The starting design is an antibody Fv that sits against a largely helical patch of the bacterial osmotically inducible protein OsmC, reaching it with loops from both chains. All structures and binding outcomes described here come from computation, and none from experiment.

Target sequence: MGVKISCDYLGDLRVRATHGPSGVELITDAPVDNQGKGESFSPTDLAATALASCILTILGIQARGLGLDFRGMRIEVEKHMTAQPPRRIAKLDVAIRMPAGIPEDLRPRLMRAAEACPVKQSLHPDTEIALVWEWR

Starting design: VH: QVQLVQSGAEVKKPGASVKVSCKAFGYTFTSYFIHWVRQAPGQGLEWVGWILPSDGRTNYAQKFQGRVTMTRDTSISTAYMELSRLRSDDTAVYYCAREIGSEIALDIWGQGTMVTVSS VL: DIQMTQSPSSVSASVGDRVTIACRASESVNDFLNWYQQRPGKAPQLLIYAANKLYSGVPSRFSGSGSGTDFTLTINSLQPEDFATYYCQQNFVSPTTFGGGTKLEIK

Structure prediction before any mutation:
């Protein structure tokens, strides 16, 4: 069975999305360069956010299985839109900062796991996704 | 050329312990996980645990917690698995296998060590 | 723990046949699914990793497909040396788990 998500248009280019199973809500706004006020995540900001949170979630799953604590790991993502039609996400620059003390032997496994994130697999094939790792 | 060579077959009584060795050849021992996997006669594969040879860190299947100890000696490129308080249902072939991180797969396996537990 | 279910438990086939073996995970394992071949009295050998990537030295008649929970190993144009038991393995989460095996026998 799929996951139901409902979205309500609130006017003024605001949308409320409700996660059916949990009831949790979020609000989007259009970006300033597309007639919005920029007062919340835009839809394409949510796509970028989905990539970052997916990578963190997969790394968290790996940490559990490895008996490690990855609290404090952080992702910065920068979204770049296309300059020519059609309008879409052209590039996501992703900086992944890992906590100290991760054994060097584990790094290939963690990078491989991050590459397999379902959101990354779901984005347009022409979207450039650049992962840069910082190991402490 | 790249290979894992295990110690010979063991016959033990219930309540005893067994220690199986796994010597690595042809690669940098400390760069790869070593897994231990067992196979009872006529049965499938069962994961026992892994050891990270660089620092000796281990992870054991819940079923074996408290009875298994995995160690290594990096000076001779050898991993060890010791299983204590043996029972008849511990009778199995015990394999060591290397995990290559970029593939997350067990690419090199030892020949196996038969451990027979009988009264 | 993630349960891996293989089907069929055994299959009879002739040299030259195409054989397909299925593996189902109880939860998504993304593409962290490996296939191993085990001949009688021998250790398992890696065939396929990452669901569909051929390990070095493995003949091209072997192929893997699938993602998430449903995976398939295919052997095209079966050879005498292919009669063995085949295991799938998920290595996405600890504990890593194996399927129950599929014995491929000569008809």
């Amino acid at each position: 069975m799929g996951v139901k998500i409902s979205c309500d248009y609130l006017g003024d280019l605001r949308v409320r999305a409700t996660h059916g199973p949990s009831g949790v809500e979020l609000i989007t706004d259009a970006p300033v360069d597309n007639q919005g006020k920029g007062e919340s995540f835009s839809p394409t900001d949510l796509a970028a956010t989905a990539l970052a949170s997916c990578i963190l979630t997969i790394l968290g799953i790996q940490a559990r299985g490895l008996g490690l604590d990855f609290r404090g790991m952080r992702i910065e993502v920068e979204k770049h839109m296309t300059a020519q039609p059609p309008r879409r996400i052209a590039k996501l620059d992703v900086a992944i900062r890992m906590p100290a003390g991760i054994p060097e032997d584990l790094r290939p496994r963690l990078m491989r796991a991050a590459e397999a994130c379902p959101v990354k697999q779901s984005l347009h094939p022409d979207t450039e996704i650049a992962l840069v790792w910082e190991w402490r | 050329q790249v290979q894992l060579v295990q110690s010979g077959a063991e016959v033990k009584k219930p309540g005893a312990s067994v220690k199986v060795s796994c010597k690595a050849f042809g690669y940098t021992f400390t760069s790869y996980f070593i897994h231990w996997v067992r196979q009872a006669p006529g049965q499938g594969l069962e994961w026992v645990g892994w050891i990270l040879p660089s620092d000796g860190r281990t992870n054991y299947a819940q079923k074996f917690q408290g009875r298994v100890t995995m160690t290594r000696d990096t000076s001779i490129s050898t991993a060890y698995m010791e299983l204590s308080r043996l029972r008849s249902d511990d009778t199995a072939v015990y394999y060591c296998a290397r995990e290559i991180g970029s593939e997350i797969a067990l690419d090199i396996w030892g020949q196996g060590t038969m451990v027979t537990v009988s009264s | 723990d993630i349960q891996m279910t293989q089907s069929p438990s055994s299959v009879s086939a002739s040299v030259g046949d195409r054989v397909t073996i299925a593996c189902r995970a109880s939860e998504s394992v993304n593409d962290f699914l490996n296939w191993y071949q085990q001949r009688p009295g021998k250790a398992p050998q890696l065939l396929i990793y990452a669901a569909n990537k051929l390990y070095s030295g493995v003949p091209s008649r072997f192929s893997g497909s699938g993602s998430g929970t449903d995976f398939t190993l295919t052997i095209n144009s079966l050879q005498p040396e292919d009669f063995a038991t085949y295991y799938c393995q998920q290595n996405f989460v600890s504990p890593t788990t194996f399927g129950g095996g599929t014995k491929l026998e000569i008809k």

Residues are numbered sequentially along each chain. Heavy-chain Phe33 and Trp50 rest against target Leu66, with Phe33 also reaching target Leu106. Heavy-chain Leu52 and Ser54 meet target Asp105, and heavy-chain Ile104 lies along target Arg109 and Arg112. These arginines form salt bridges with heavy-chain Glu99 and light-chain Asp31, respectively. Light-chain Phe32 covers target Arg112, Ala113 and Ala116, while light-chain Phe92 and Ser94 meet the target helix bearing Ile61 and Gly65.

Each round is compared with the parent sequence, meaning the best design up to that point.

In round 1, what follows from phenylalanine in place of heavy-chain Leu52 and leucine in place of heavy-chain Arg57?

Prediction: The pair is expected to reduce affinity. Leu52 lies against target Pro103 and Asp105, while Arg57 grazes target Leu68 and Pro103. The variant cannot be placed reliably, and neither mutation can be blamed individually.

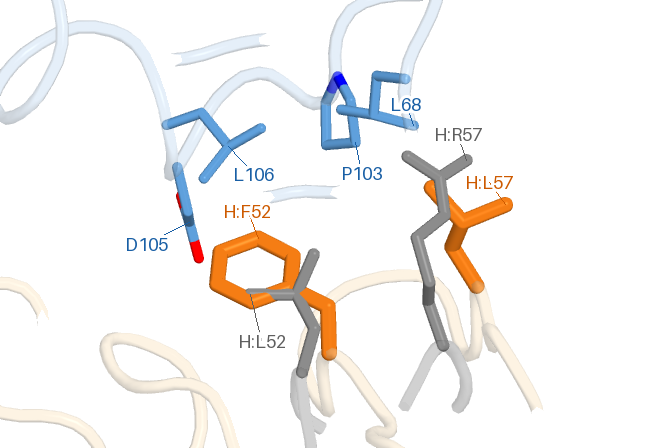
Phenylalanine in place of heavy-chain Leu52 and leucine in place of heavy-chain Arg57 near target Leu68, Pro103 and Asp105, with old side chains gray, new ones orange and target residues blue. The close-ups each come from a single predicted structure, whose polar contacts are dashed; the text counts only contacts that most of the models share.

How does tyrosine in place of heavy-chain Leu52 fare in round 2?

Prediction: The predicted effect is negative. A larger ring with a hydroxyl replaces the leucine beside target Pro103 and Asp105, but no dependable pose emerges to explain why this parent sequence accepts it poorly.

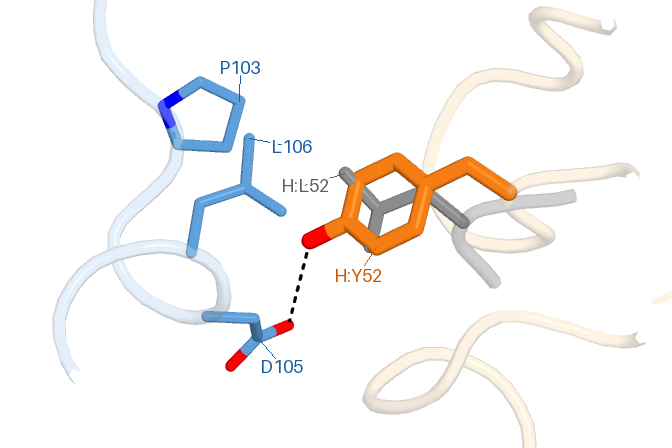
Tyrosine in place of heavy-chain Leu52, with target Pro103, Asp105 and Leu106.

Round 3 puts glycine in place of light-chain Ser94. What happens?

Prediction: Expected affinity is about the same. Serine rests against target Gly65, whereas glycine only brushes it, suggesting that this contact contributes little. Serine stays.

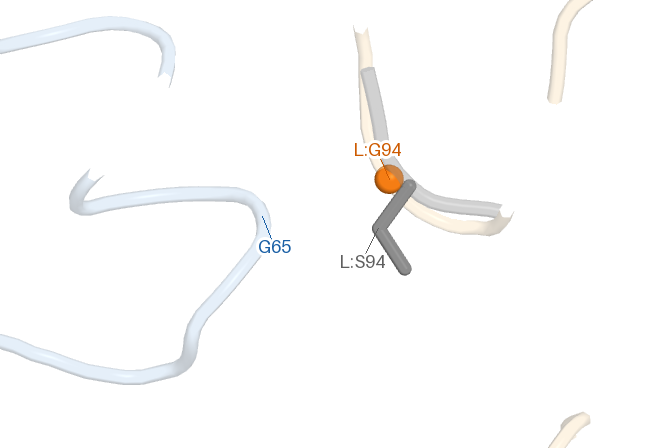
Glycine in place of light-chain Ser94, beside target Gly65.

What does round 4 yield, with arginine in place of heavy-chain Leu52 and tyrosine in place of heavy-chain Arg57?

Prediction: Together they are expected to reduce affinity. Both original residues border target Pro103, the leucine more closely. How their replacements sit is uncertain, so the contacts offer no explanation.

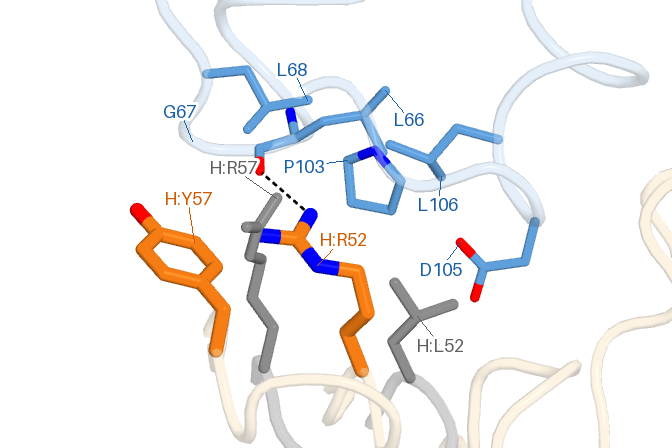
Arginine in place of heavy-chain Leu52 and tyrosine in place of heavy-chain Arg57, near target Leu66, Leu68, Pro103 and Asp105.

In round 5, what is the effect of glutamine in place of light-chain Phe92?

Prediction: The computed effect is negative. Phenylalanine leans on target Ile61, and its backbone hydrogen-bonds to target Gln62. The variant has no trustworthy pose, but a polar amide is plausibly a poorer partner for isoleucine.

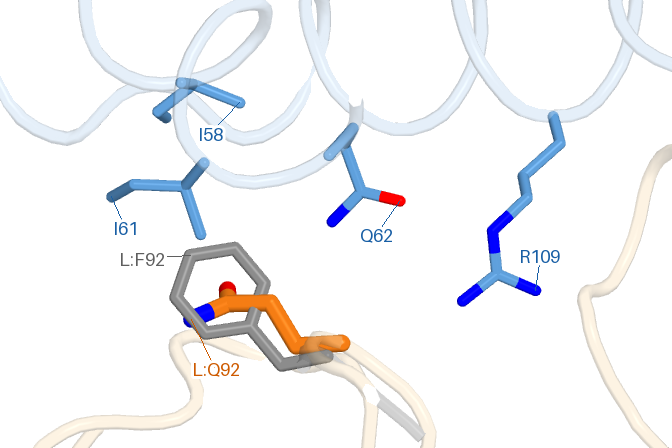
Glutamine in place of light-chain Phe92, overlaid on the parent's pose, with target Ile58, Ile61, Gln62 and Arg109.

What about glycine in place of heavy-chain Arg57, in round 6?

Prediction: This mutation is expected to reduce affinity. The arginine's marginal contact with target Leu68 and Pro103 does not account for that, and the variant's placement is unresolved. Glycine might make the loop more flexible.

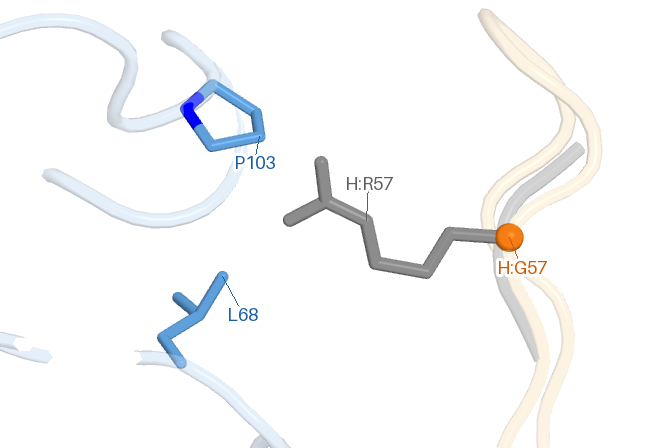
Glycine in place of heavy-chain Arg57, overlaid on the parent's pose, with target Leu68 and Pro103.

Round 7 tries tyrosine in place of heavy-chain Ser54. How does it compare?

Prediction: Its predicted effect is negative. The small serine hydrogen-bonds to target Asp105. Tyrosine carries its hydroxyl much farther out and may not reproduce that geometry, though no reliable pose confirms this.

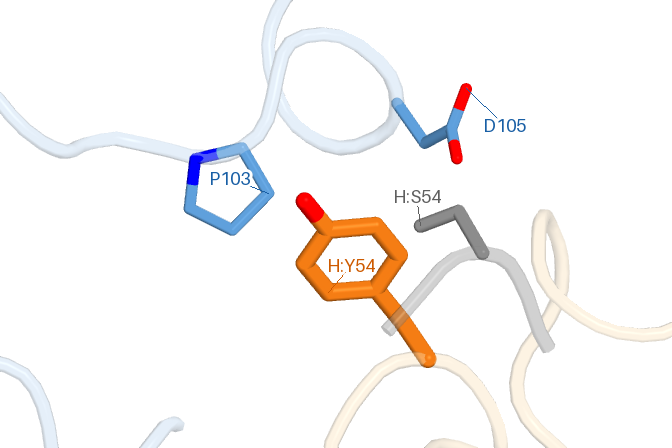
Tyrosine in place of heavy-chain Ser54, near target Pro103 and Asp105.

In round 8, what comes of asparagine in place of light-chain Asp31?

Prediction: Reduced affinity is expected. Aspartate forms a salt bridge with target Arg112. Asparagine is similar in size but neutral, so lost charge pairing is the likely cause, although the variant's own contacts are uncertain.

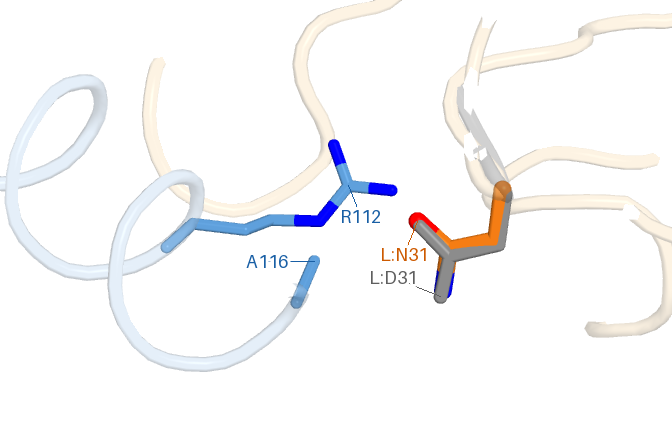
Asparagine in place of light-chain Asp31, with target Arg112 and Ala116.

How does round 9 turn out, with leucine in place of heavy-chain Phe33?

Prediction: The mutation is expected to enhance affinity. Phenylalanine touches target Leu66 and Leu106; leucine keeps the latter contact and trades the former for target Asp105. A smaller hydrophobic side chain may fit more comfortably here. Leu33 joins the parent sequence.

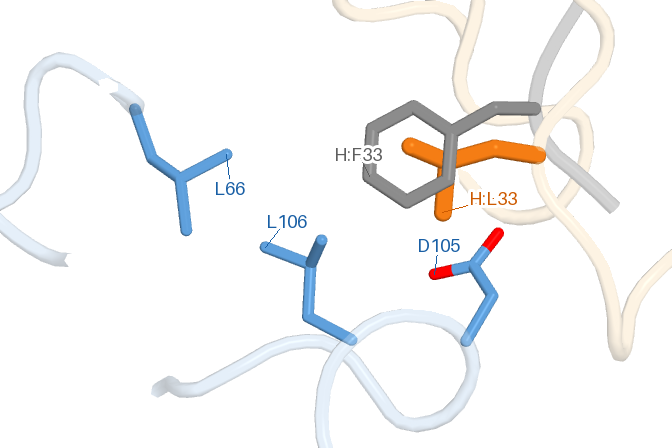
Leucine in place of heavy-chain Phe33, with target Leu66, Asp105 and Leu106.

Round 10 puts methionine in place of light-chain Phe92. What is the result?

Prediction: The predicted effect is negative. Methionine retains both the contact with target Ile61 and the backbone hydrogen bond to target Gln62, so no missing contact explains it. Perhaps a rigid ring covers this surface better than a flexible chain.

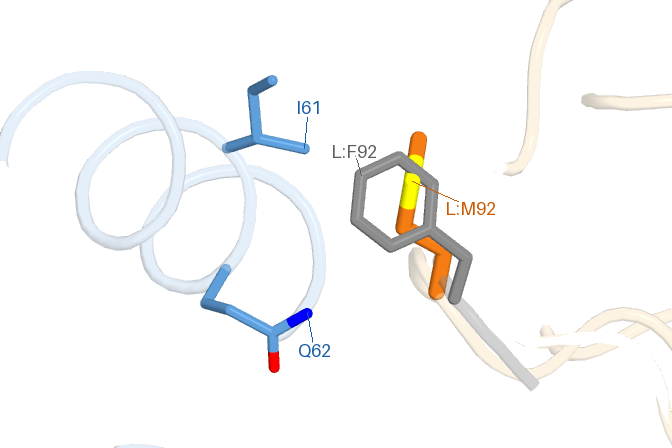
Methionine in place of light-chain Phe92, beside target Ile61 and Gln62.

In round 11, what do glutamate in place of heavy-chain Asp55 and arginine in place of light-chain Phe92 do together?

Prediction: They are expected to reduce affinity sharply. Asp55 only skims target Pro103, whereas Phe92 engages target Ile61 and Gln62. A charge beside that isoleucine could be costly, but the variant lacks a credible pose and the two effects cannot be separated.

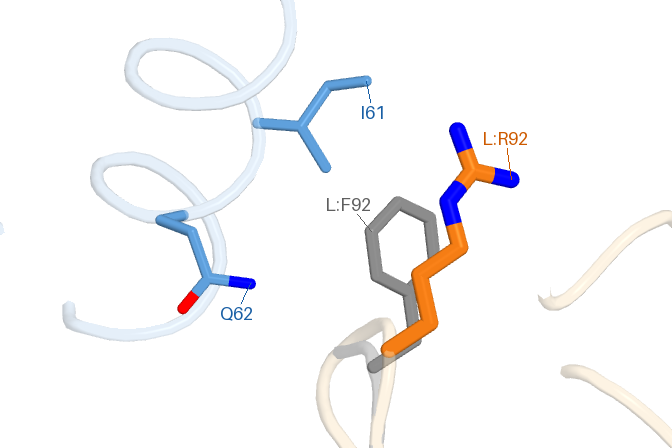
Arginine in place of light-chain Phe92, beside target Ile61 and Gln62.

What happens in round 12, with phenylalanine in place of light-chain Val93?

Prediction: The predicted effect is neutral. Valine scarcely reaches target Ile61, while the new ring settles against it, and neighboring light-chain Phe92 gains packing with target Gln62. The added contact brings no evident benefit, and valine stays.

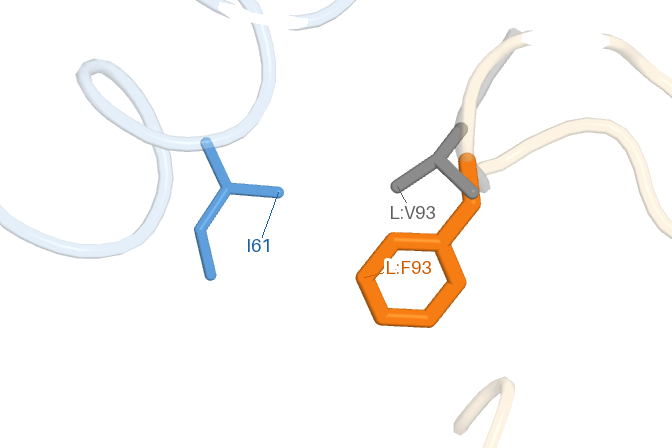
Phenylalanine in place of light-chain Val93, next to target Ile61.

Round 13 combines tyrosine in place of heavy-chain Leu52 with isoleucine in place of light-chain Phe32. How does the pair fare?

Prediction: The predicted effect is positive, and both mutations enter the parent sequence. Tyrosine keeps the leucine's current contacts with target Pro103, Asp105 and Leu106 and adds a hydrogen bond to that aspartate. Isoleucine still covers target Ala113 and Ala116 but gives up the ring's contact with target Arg112.

Nearby, target Asp105 loses its contacts with heavy-chain Leu33 and Ser54, while heavy-chain Ser31 now touches it and hydrogen-bonds to it. Heavy-chain Arg57 gains a hydrogen bond to the backbone of target Gly67. Since tyrosine alone is unfavorable in round 2, the gain could reflect light-chain Ile32, the presence of heavy-chain Leu33, or the combination.

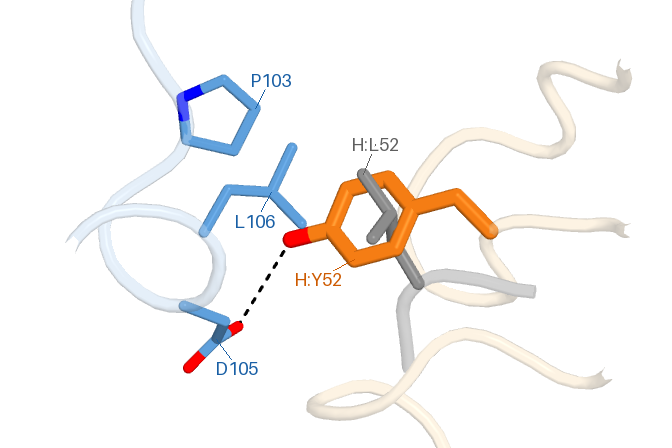
Tyrosine in place of heavy-chain Leu52, with target Pro103, Asp105 and Leu106.

In round 14, what follows from leucine in place of light-chain Asn30?

Prediction: Enhanced affinity is expected. Asparagine touches target Ala116, and leucine extends that contact to target Ile58 and Pro118. This nonpolar patch probably suits a hydrocarbon side chain better than an amide. Leu30 is carried forward.

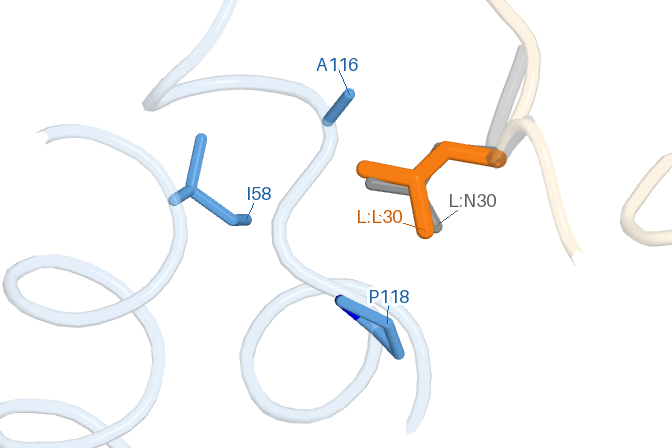
Leucine in place of light-chain Asn30, with target Ile58, Ala116 and Pro118.

What does aspartate in place of light-chain Asn91 do in round 15?

Prediction: Modelled affinity is essentially unchanged. Both residues hydrogen-bond through their backbone to target Arg109, and aspartate adds a salt bridge to it. The cost of drawing another charge out of water may cancel that attraction. Asparagine stays.

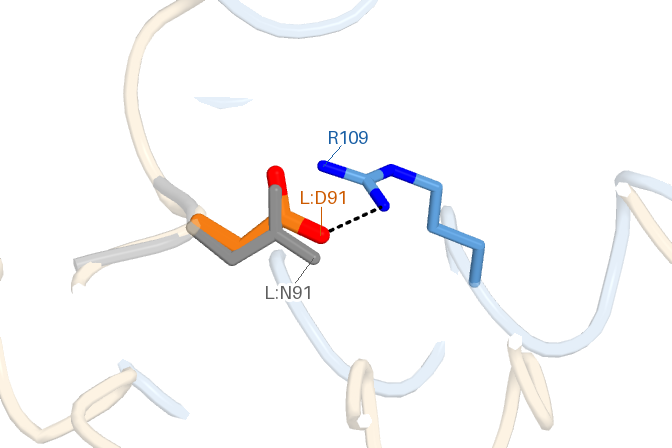
Aspartate in place of light-chain Asn91, beside target Arg109.

Round 16 tries methionine in place of heavy-chain Ser102. What is the outcome?

Prediction: The computed effect is negative. Serine and methionine alike make only glancing contact with target Pro108 and Arg112, which leaves the decline unexplained.

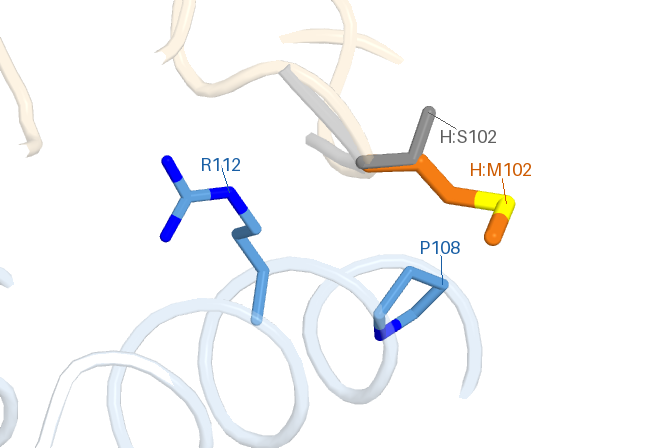
Methionine in place of heavy-chain Ser102, near target Pro108 and Arg112.

In round 17, how does tryptophan in place of heavy-chain Glu99 compare?

Prediction: The predicted effect is strongly negative. The salt bridge with target Arg109 disappears, and tryptophan instead presses against target Asp105 and hydrogen-bonds to its backbone. The antibody shifts: heavy-chain Arg57 meets target Pro103, but heavy-chain Ser31 and Tyr52 lose their hydrogen bonds to target Asp105. Lost charge and added bulk probably both contribute.

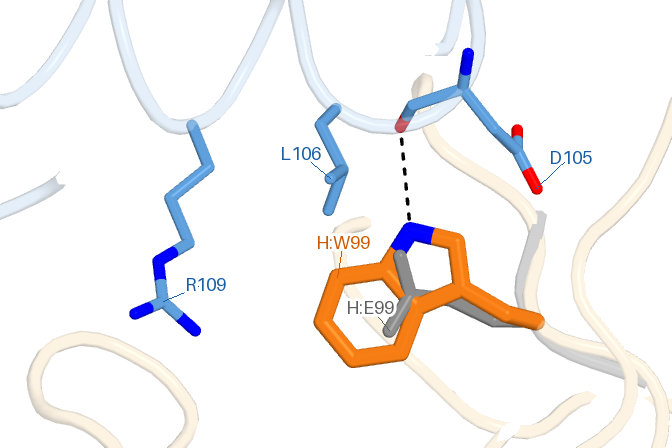
Tryptophan in place of heavy-chain Glu99, with the parent overlaid on the new pose, near target Asp105, Leu106 and Arg109.

The best design overall comes from round 14 and carries heavy-chain Leu33 and Tyr52 with light-chain Leu30 and Ile32. Its predicted binding is far better than that of the starting design, with moderate confidence in the modelled interface.

Final design: VH: QVQLVQSGAEVKKPGASVKVSCKAFGYTFTSYLIHWVRQAPGQGLEWVGWIYPSDGRTNYAQKFQGRVTMTRDTSISTAYMELSRLRSDDTAVYYCAREIGSEIALDIWGQGTMVTVSS VL: DIQMTQSPSSVSASVGDRVTIACRASESVLDILNWYQQRPGKAPQLLIYAANKLYSGVPSRFSGSGSGTDFTLTINSLQPEDFATYYCQQNFVSPTTFGGGTKLEIK

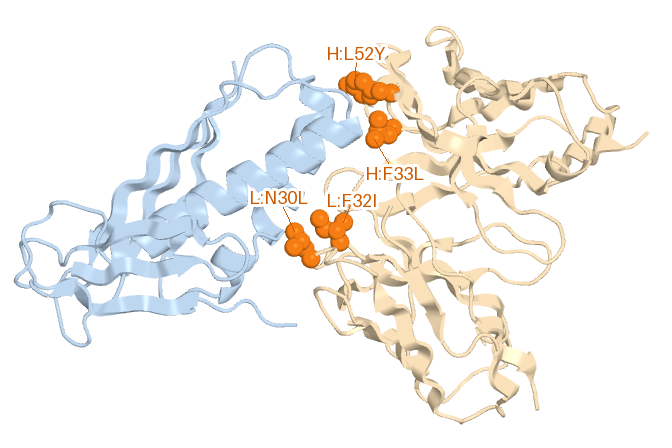
The whole final complex, with the target pale blue, the antibody pale orange and side chains that differ from the start as orange spheres.

Against this face of OsmC, the predictions favor acidic side chains opposite the target's arginines: heavy-chain Glu99 for Arg109 and light-chain Asp31 for Arg112. Around them they favor aliphatic residues, with heavy-chain Leu33 on target Leu106 and light-chain Leu30 on target Ile58, Ala116 and Pro118. The aromatic light-chain Phe92, against target Ile58 and Ile61, outranks every replacement tried. Heavy-chain Trp50 and Ile104 supply further nonpolar contact, though neither is varied.

Target Asp105 takes hydrogen bonds from heavy-chain Ser31 and Tyr52, but that tyrosine is favored only in a design that also has heavy-chain Leu33 and light-chain Ile32. The predictions argue against removing either salt-bridging acid, placing tyrosine at heavy-chain position 54 or methionine at heavy-chain position 102, and trimming heavy-chain Arg57 to glycine. Extra contact alone, as at light-chain positions 91 and 93, need not enhance predicted affinity.